The target, UPF0102 protein CW354_07245 from Parvularculaceae: MTPGAETDRRRRAERGGRRAEFLASLTLMLKGFAILERRFKTPAGEIDLIAKRGPLLVFAKVKARGTADQAVEAVTASARRRIERAAGLFLARRAHLAECVMRYDILAVSGLRVRHKPDAWREGE

The starting minibinder, 66 residues long: MIVYDEKDGRLRPYSYDLEDVKKLADAYANGDPKKFRRAMKKFAKKHGLLSAYRNYRREYREYKRR

A model of the two together, with the target as the first chain:
């Protein structure tokens, strides 16, 4: 196994992820959301974006793929559970947000195209 | 930049000028919140999205307060 090739793949993926995060963030902001957190890390998992618009609190998965169509099917049950657990930890320290309606979204980014799937899954699904 | 909203299998594209998006990306990468807010306001004004910009600003200020 060639360490340099693996490192190059990681760097390319990280650059793609940052661009995808920006385009996803912009998409949400143009819809009136405030981006509360980016790359929110907890021991239980990481959430790419946390956003709020009025009573609506969105926990978003950002996918940077060759095609946007695979975004919905690519979020595995284990990834969904990790995001849900991280969302709980986010709220545990932010009681003033406890009355918000929680929604889990997917934003799939391919090049300069963003597909926003609101309410992509419900807790436990 | 093209944004789709996926609802009930329906595609609703929104298109934004690439140079405008690049200016926002540059301001975002700079890391200065004031520069990004100003660039975002300009973008919103040009594209008829000032109400979305105002909602974003209001929600962000409320979150930072508490």
């Amino acid at each position: 196994m060639t360490p340099g090739a693996e490192t190059d793949r990681r760097r390319r993926a990280e650059r793609g992820g940052r661009r995808a995060e920006f385009l996803a963030s912009l998409t949400l902001m143009l819809k009136g959301f405030a981006i509360l957190e980016r790359r929110f890390k907890t021991p239980a998992g990481e959430i790419d974006l946390i956003a709020k618009r009025g009573p609506l609190l969105v926990f978003a998965k950002v996918k940077a793929r060759g095609t946007a169509d695979q975004a919905v099917e690519a979020v595995t049950a284990s990834a969904r559970r990790r995001i849900e657990r991280a969302a709980g930890l986010f709220l545990a320290r932010r009681a003033h947000l406890a009355e918000c309606v929680m929604r889990y979204d997917i934003l799939a980014v391919s090049g300069l195209r963003v597909r926003h799937k609101p309410d992509a899954w419900r807790e436990g699904e | 930049m093209i944004v789709y909203d996926e609802k009930d299998g329906r595609l609703r594209p929104y298109s934004y000028d690439l140079e405008d998006v690049k200016k926002l990306a540059d301001a975002y990468a700079n890391g200065d919140p004031k520069k990004f807010r100003r660039a975002m306001k300009k973008f919103a004004k040009k594209h008829g999205l000032l109400s979305a910009y105002r909602n974003y600003r209001r929600e962000y200020r409320e979150y930072k307060r508490r």

The site includes a largely hydrophobic target helix running from Phe22 to Lys31, an exposed, positively charged stretch from Leu112 to Lys117, and a patch around Ala34, Lys52 and Arg53. The binder pairs its first strand with the charged stretch, sets its three helices against the target helix, and reaches the patch with its third helix. All structures and binding outcomes here are computed predictions, not assay measurements.

## Mutant 1: Tyr16 and Tyr60

The binder mutations are Tyr16 to Gln and Tyr60 to His. Tyr16 rests on target Leu30, while Tyr60 only grazes target Ala34 and Ile35. As a result of the pair, much affinity is predicted to be lost. The mutant cannot be placed reliably, so its contacts are unknown. Removing aromatic cover from Leu30 is a plausible cause, but His60 may share the blame.

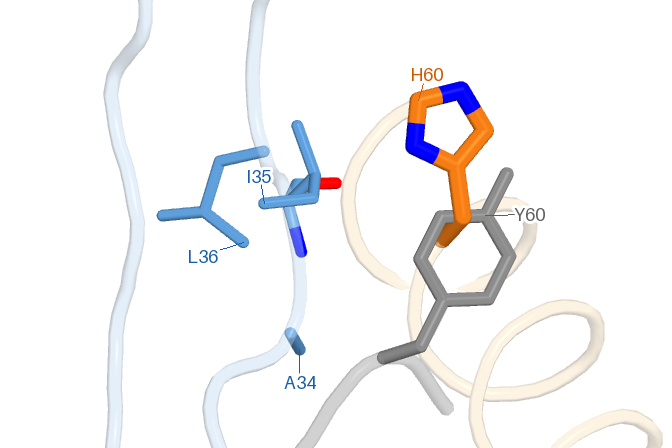
Tyr60 to His with target Ala34, Ile35 and Leu36; close-ups show the old side chain gray, the new one orange and target residues blue. The close-ups each come from a single predicted structure, whose polar contacts are dashed; a bond that most other predictions lack is treated as absent in the text.

## Mutant 2: Glu6

Glu6 to Asp shortens a binder residue that forms a salt bridge with target Lys117 and a backbone hydrogen bond with target His116. There is reason to expect binding that is neither stronger nor weaker. Asp6 keeps the backbone bond and moves its salt bridge to target Arg115, apparently an even trade. Glu6 stays.

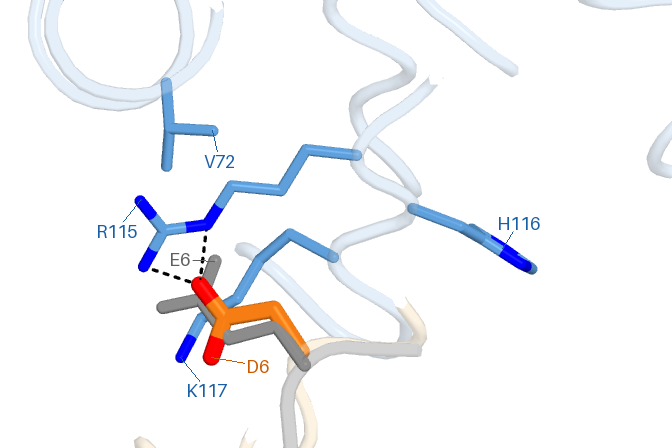
Glu6 to Asp with target Val72, Arg115, His116 and Lys117.

## Mutant 3: Gly9

Gly9 to Leu alters the loop between the binder's two strands, where the glycine has no lasting contact with the target. Per the model, this probably lowers affinity. Leu9 makes no such contact either, so the interface offers no explanation. The turn may need backbone angles that glycine adopts more easily than leucine.

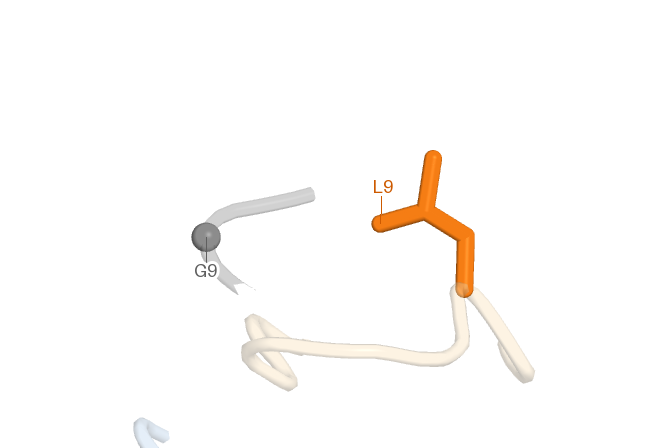
Gly9 to Leu, with the old binder overlaid on the new pose and no target residue near enough to draw.

## Mutant 4: Met1 and Tyr4

Met1 to Arg and Tyr4 to Glu both change the binder's first strand. Met1 lies against target Leu23 and Leu26; Tyr4 leans on target Arg115 and pairs its backbone with target Val114 and His116. Should both be adopted, the target is expected to be held more weakly. The binder moves, Arg1 merely brushes target Val101, and Glu4 loses its hold. Arginine may suit the leucine patch poorly, though neither mutation is tested alone.

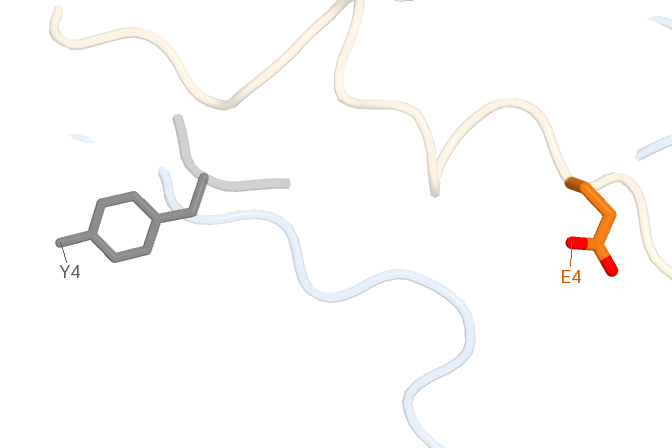
Tyr4 to Glu, with the old binder overlaid on the new pose and no target residue near enough to draw.

## Mutant 5: Val3 and Asp5

In the same binder strand, Val3 to Asn replaces a contact with target Thr27, and Asp5 to Thr replaces the salt bridge partner of target Lys31. As a result, affinity is predicted to be lost. Asn3 still meets Thr27, and Thr5 hydrogen bonds to Lys31. The missing charge pair could be responsible, as could asparagine's weaker preference for strands.

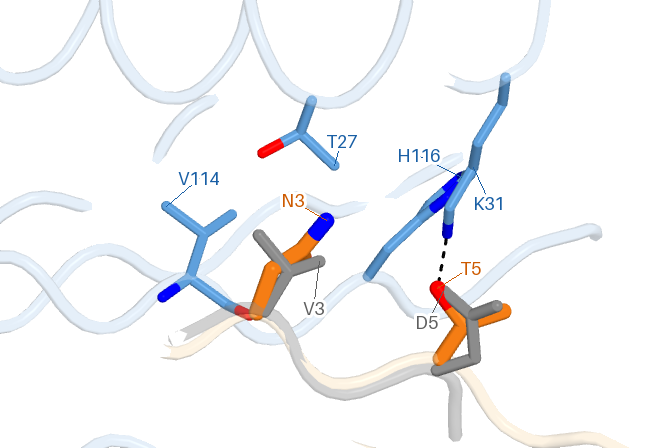
Val3 to Asn and Asp5 to Thr with target Thr27, Lys31, Val114 and His116.

## Mutant 6: Val3 and Met40

Val3 to Ile enlarges the binder side chain beside target Thr27. Met40 to Gly, in the second helix, removes one that spans target Leu26, Met29 and Leu30. There is reason to expect weaker binding. Ile3 keeps its contact, but Gly40 has none, and binder Leu24, Phe36 and Phe43 also lose contacts with the target helix. Glycine is the likelier culprit, since it would leave a cavity and loosen its own helix.

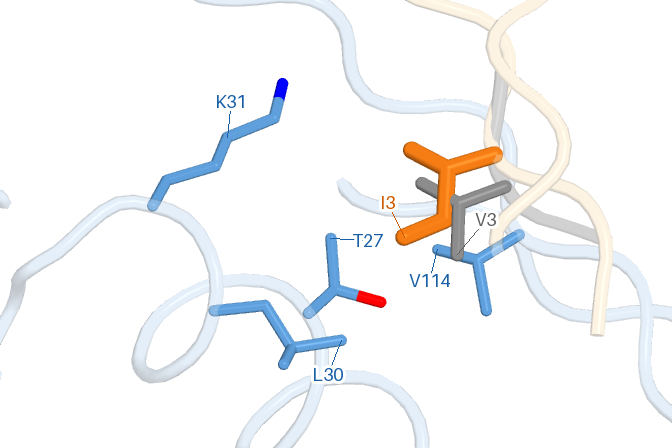
Val3 to Ile with target Thr27, Leu30, Lys31 and Val114.

## Mutant 7: Phe43

Phe43 to Tyr adds a hydroxyl to a ring in the binder's second helix that sits against target Leu30. Per the model, this probably lowers affinity. Tyr43 still touches Leu30, but binder Met40 comes away from target Leu26 and Leu30. The larger, more polar ring may crowd this hydrophobic cluster.

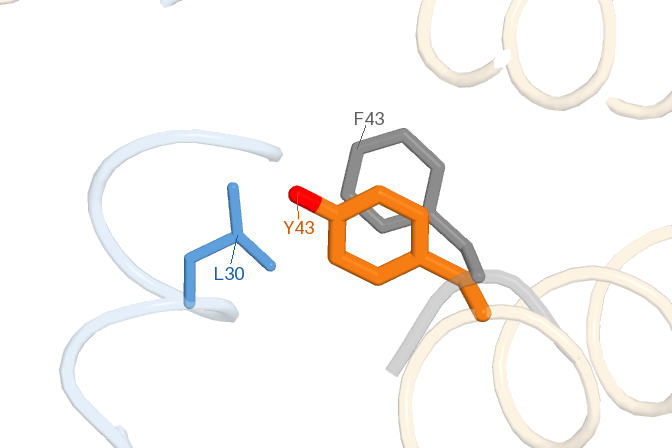
Phe43 to Tyr with target Leu30.

## Mutant 8: Phe43

Phe43 to Leu puts a smaller, aliphatic side chain at the same binder position next to target Leu30. Should it be adopted, the target is predicted to be held more tightly, and this becomes the best design so far. Leu43 keeps the contact, and binder Val21 now reaches target Leu26, although binder Tyr28 lets go of target Arg38. A compact nonpolar residue seems to let the helices settle together better than either ring does.

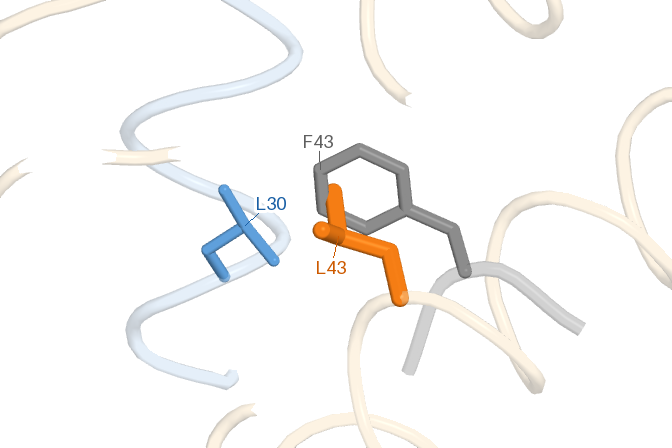
Phe43 to Leu with target Leu30.

## Mutant 9: Pro13

Pro13 to Asp adds a charge to the binder's second strand, where the proline makes no regular target contact. As a result, affinity is predicted to be lost. Asp13 forms salt bridges with target Arg113 and Arg115, but the binder repositions: its Tyr14 pairs with the backbone of target Val114, while its Ile2 separates from target Leu112. The new charge pairs appear not to repay the disrupted strand pairing.

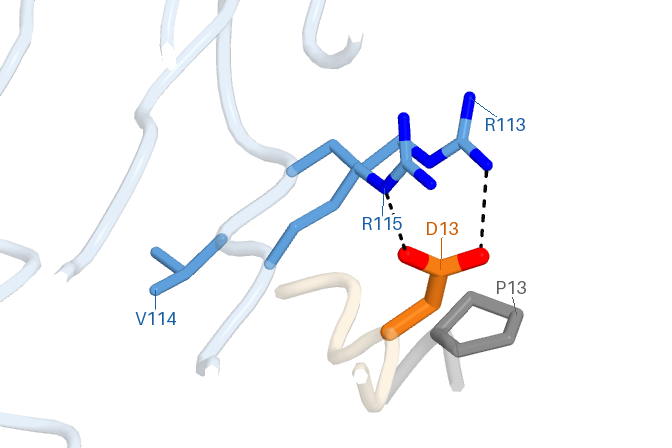
Pro13 to Asp with target Arg113, Val114 and Arg115, the old binder overlaid on the new pose.

## Mutant 10: Val21

Val21 to Ser changes a residue in the binder's first helix that now lies against target Leu26. There is reason to expect much weaker binding. Ser21 only skims target Phe22, and binder Leu24 also loses Leu26. A small polar side chain probably leaves this hydrophobic surface poorly covered.

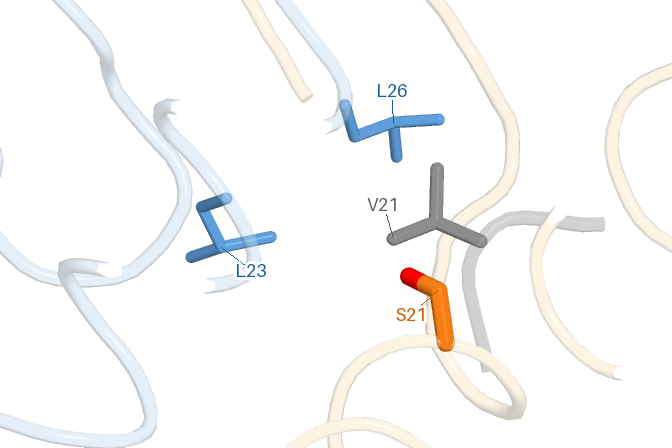
Val21 to Ser with target Leu23 and Leu26.

## Mutant 11: Tyr4 and Glu6

The binder mutations are Tyr4 to Met and Glu6 to Asp. Tyr4 contacts target Arg113 and Arg115, Glu6 contacts target Lys117, and both join the backbone pairing. Per the model, the combination probably lowers affinity sharply. The binder is displaced and the pairing breaks, leaving Met4 against target Thr27 and Asp6 hardly in contact. Asp6 alone made little difference earlier, so suspicion falls on methionine, a poor match for the arginines, or on the two together.

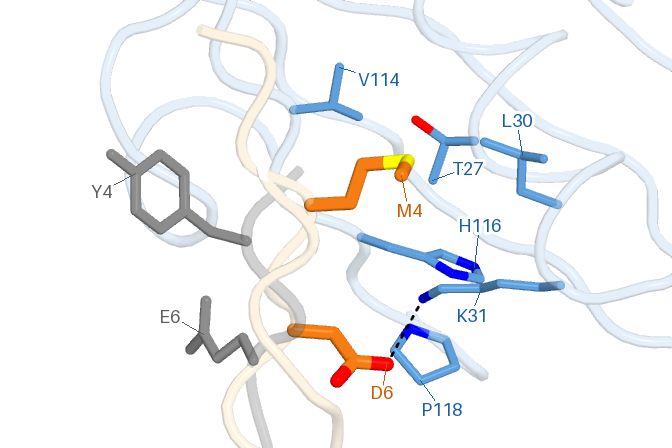
Tyr4 to Met and Glu6 to Asp with target Thr27, Leu30, Lys31, Val114, His116 and Pro118, the old binder overlaid on the new pose.

## Mutant 12: Asn55

Asn55 to Ala removes a hydrogen bond from the binder's third helix to the backbone of target Gly32. Should it be adopted, the target is expected to be held about equally tightly. Ala55 hardly reaches Gly32, but binder Tyr56 forms a backbone hydrogen bond to it, which may compensate. Asn55 is kept.

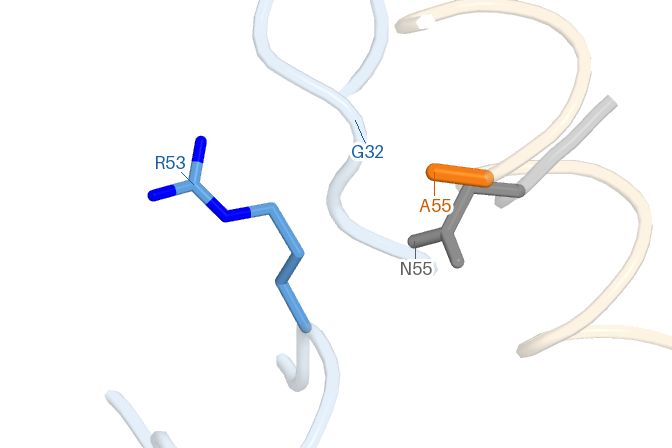
Asn55 to Ala with target Gly32 and Arg53.

## Mutant 13: Ala52 and Arg66

Ala52 to Met enlarges a binder residue lightly touching target Met29 through Gly32, and Arg66 to Ala trims the binder's last residue, which rests on target His96. As a result, affinity is predicted to be lost. Met52 presses against Gly32 and Ala66 still meets His96, but binder Asn55 loses its hydrogen bond. That bond proved dispensable before, so crowding by methionine or the loss of arginine's reach seems more likely.

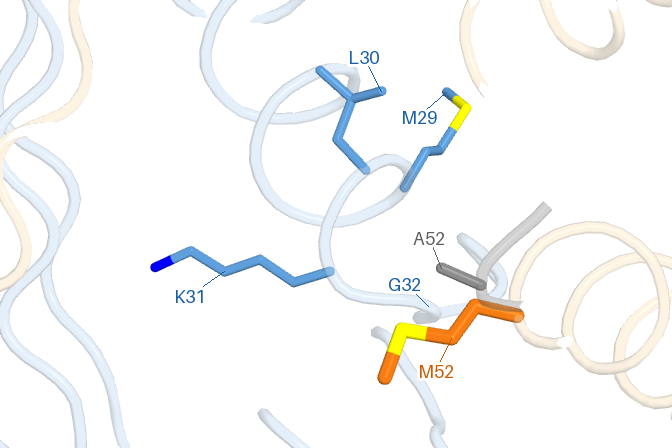
Ala52 to Met with target Met29, Leu30, Lys31 and Gly32.

## Mutant 14: Ile2 and Tyr4

Ile2 to Glu and Tyr4 to Glu make the binder's first strand more acidic. The old residues pair their backbones with target Leu112, Val114 and His116, and Tyr4 also lies against target Arg113 and Arg115. There is reason to expect stronger binding, and the mutant becomes the best design so far. The pairing survives, and Glu4 adds a salt bridge to Arg115. Matching charges along an intact strand probably helps, though the credit cannot be divided. Glu4 fared differently alongside Arg1, so its context appears to matter.

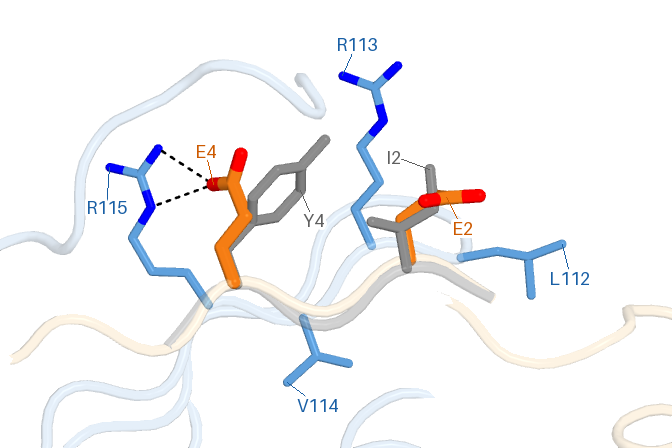
Ile2 to Glu and Tyr4 to Glu with target Leu112, Arg113, Val114 and Arg115.

## Mutant 15: Asn55 and Tyr63

Asn55 to Thr and Tyr63 to Glu both lie in the binder's third helix. Asn55 hydrogen bonds to target Gly32; Tyr63 rests on target Leu36 and hydrogen bonds to target Glu37 and Arg94. Per the model, the pair probably boosts affinity, and both are carried into the best design so far. Thr55 fits against target Gly32 and Arg53, while Glu63 keeps Leu36 and hydrogen bonds to target His96. Either threonine's snug fit or an acid near basic target residues could account for the gain.

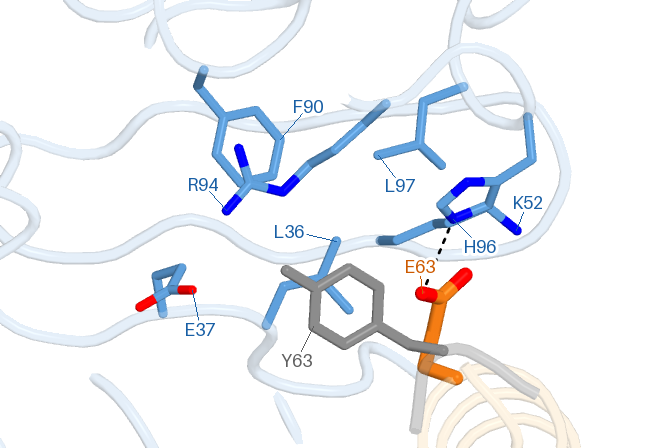
Tyr63 to Glu with target Leu36, Glu37, Lys52, Phe90, Arg94, His96 and Leu97.

## Mutant 16: Leu24 and Ala52

Leu24 to Ala and Ala52 to Gly shrink binder residues that touch target Leu26 and Lys31, respectively. Should both be adopted, the target is predicted to be held far more weakly. The binder slides, bringing Ala24 to target Phe22 and leaving Gly52 faintly touching target Met29. Binder Asp5 also loses its salt bridge to Lys31. Reduced hydrophobic contact and a glycine-weakened helix may both contribute.

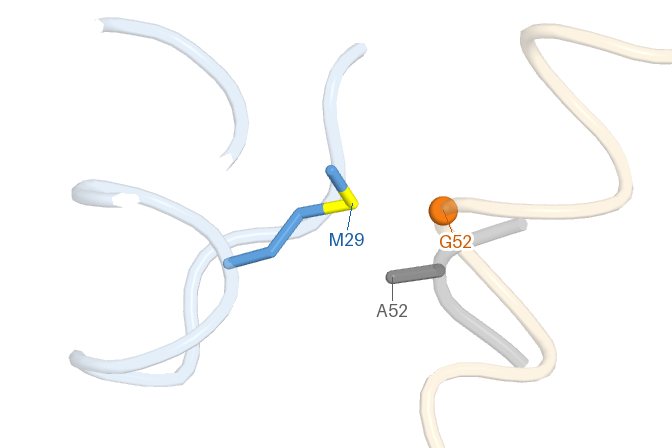
Ala52 to Gly with target Met29, the old binder overlaid on the new pose.

## Mutant 17: Gly9

Gly9 to Leu is now made in the binder with the more acidic strand, where the glycine still sits clear of the target. As a result, affinity is predicted to be lost. Leu9 also stays clear, yet binder Glu4 loses its salt bridges to target Arg113 and Arg115. This fits the idea that the turn helps position the strand.

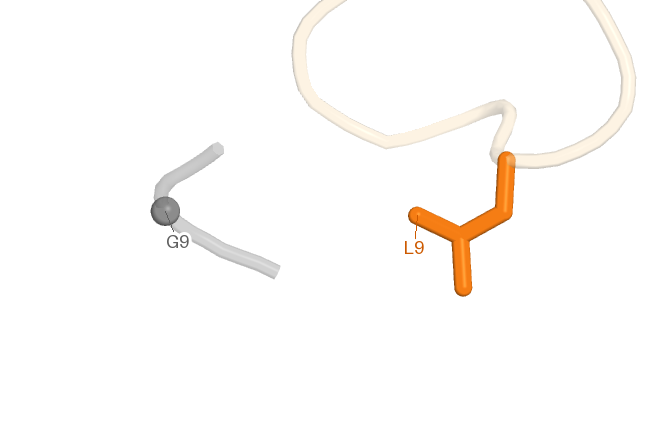
Gly9 to Leu, with the old binder overlaid on the new pose and no target residue near enough to draw.

## Mutant 18: Gly9 and Thr55

Gly9 to Leu, in the binder loop away from the target, is combined with Thr55 to Ala, which trims the contact with target Gly32 and Arg53. There is reason to expect much weaker binding. Ala55 scarcely meets Gly32, and the binder reorients, with its Tyr14 pairing to target Val114 in place of its Glu2. The drop exceeds that for Leu9 alone, suggesting that Thr55 helps anchor this design, even though alanine could stand in for the earlier asparagine.

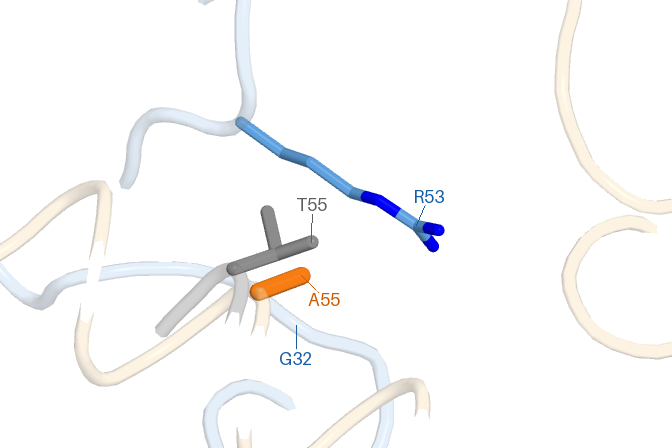
Thr55 to Ala with target Gly32 and Arg53.

## The resulting design

The best design overall is mutant 15: MEVEDEKDGRLRPYSYDLEDVKKLADAYANGDPKKFRRAMKKLAKKHGLLSAYRTYRREYREEKRR

It carries Ile2 to Glu, Tyr4 to Glu, Phe43 to Leu, Asn55 to Thr and Tyr63 to Glu. It is predicted to bind far better than the starting design, with a confidently modelled interface.

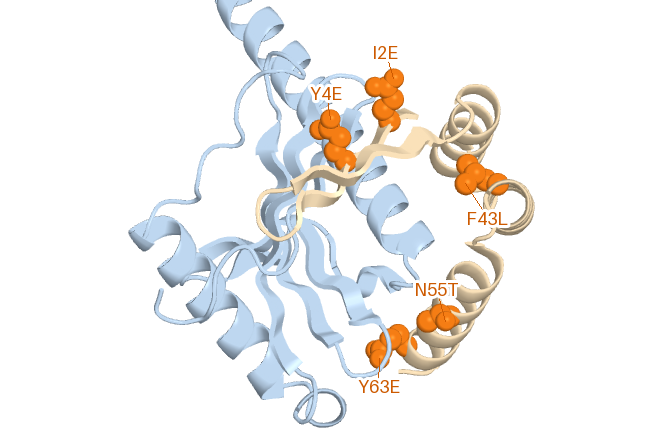
The whole final complex, with the target pale blue, the binder pale orange and side chains that differ from the start as orange spheres.

## What the target wants

The predictions favor close nonpolar cover over target Phe22, Leu26, Met29 and Leu30. Binder Val21, Leu24, Met40 and Leu43 supply it, along with the rings of Tyr16, Tyr28 and Phe36. At position 43, leucine is preferred to either aromatic residue tried.

They also favor an acidic first strand paired with the backbone of target Leu112, Val114 and His116. Binder Glu2, Glu4 and Glu6 meet target Arg113, Arg115 and Lys117, and binder Asp5 meets target Lys31. Binder Met1 covers target Leu23, and Gly9 is best left in the turn.

Along the binder's third helix, the favored arrangement is a small Ala52, Thr55 against target Gly32 and Arg53, Glu59 paired with target Lys52, and Glu63 beside target His96. Positions 52 and 63 were changed only in pairs, and 59 never, so their individual roles are less certain.

The predictions argue against small polar residues in the hydrophobic cluster, glycine in the contacting helices, and salt bridges gained at the expense of the strand pairing.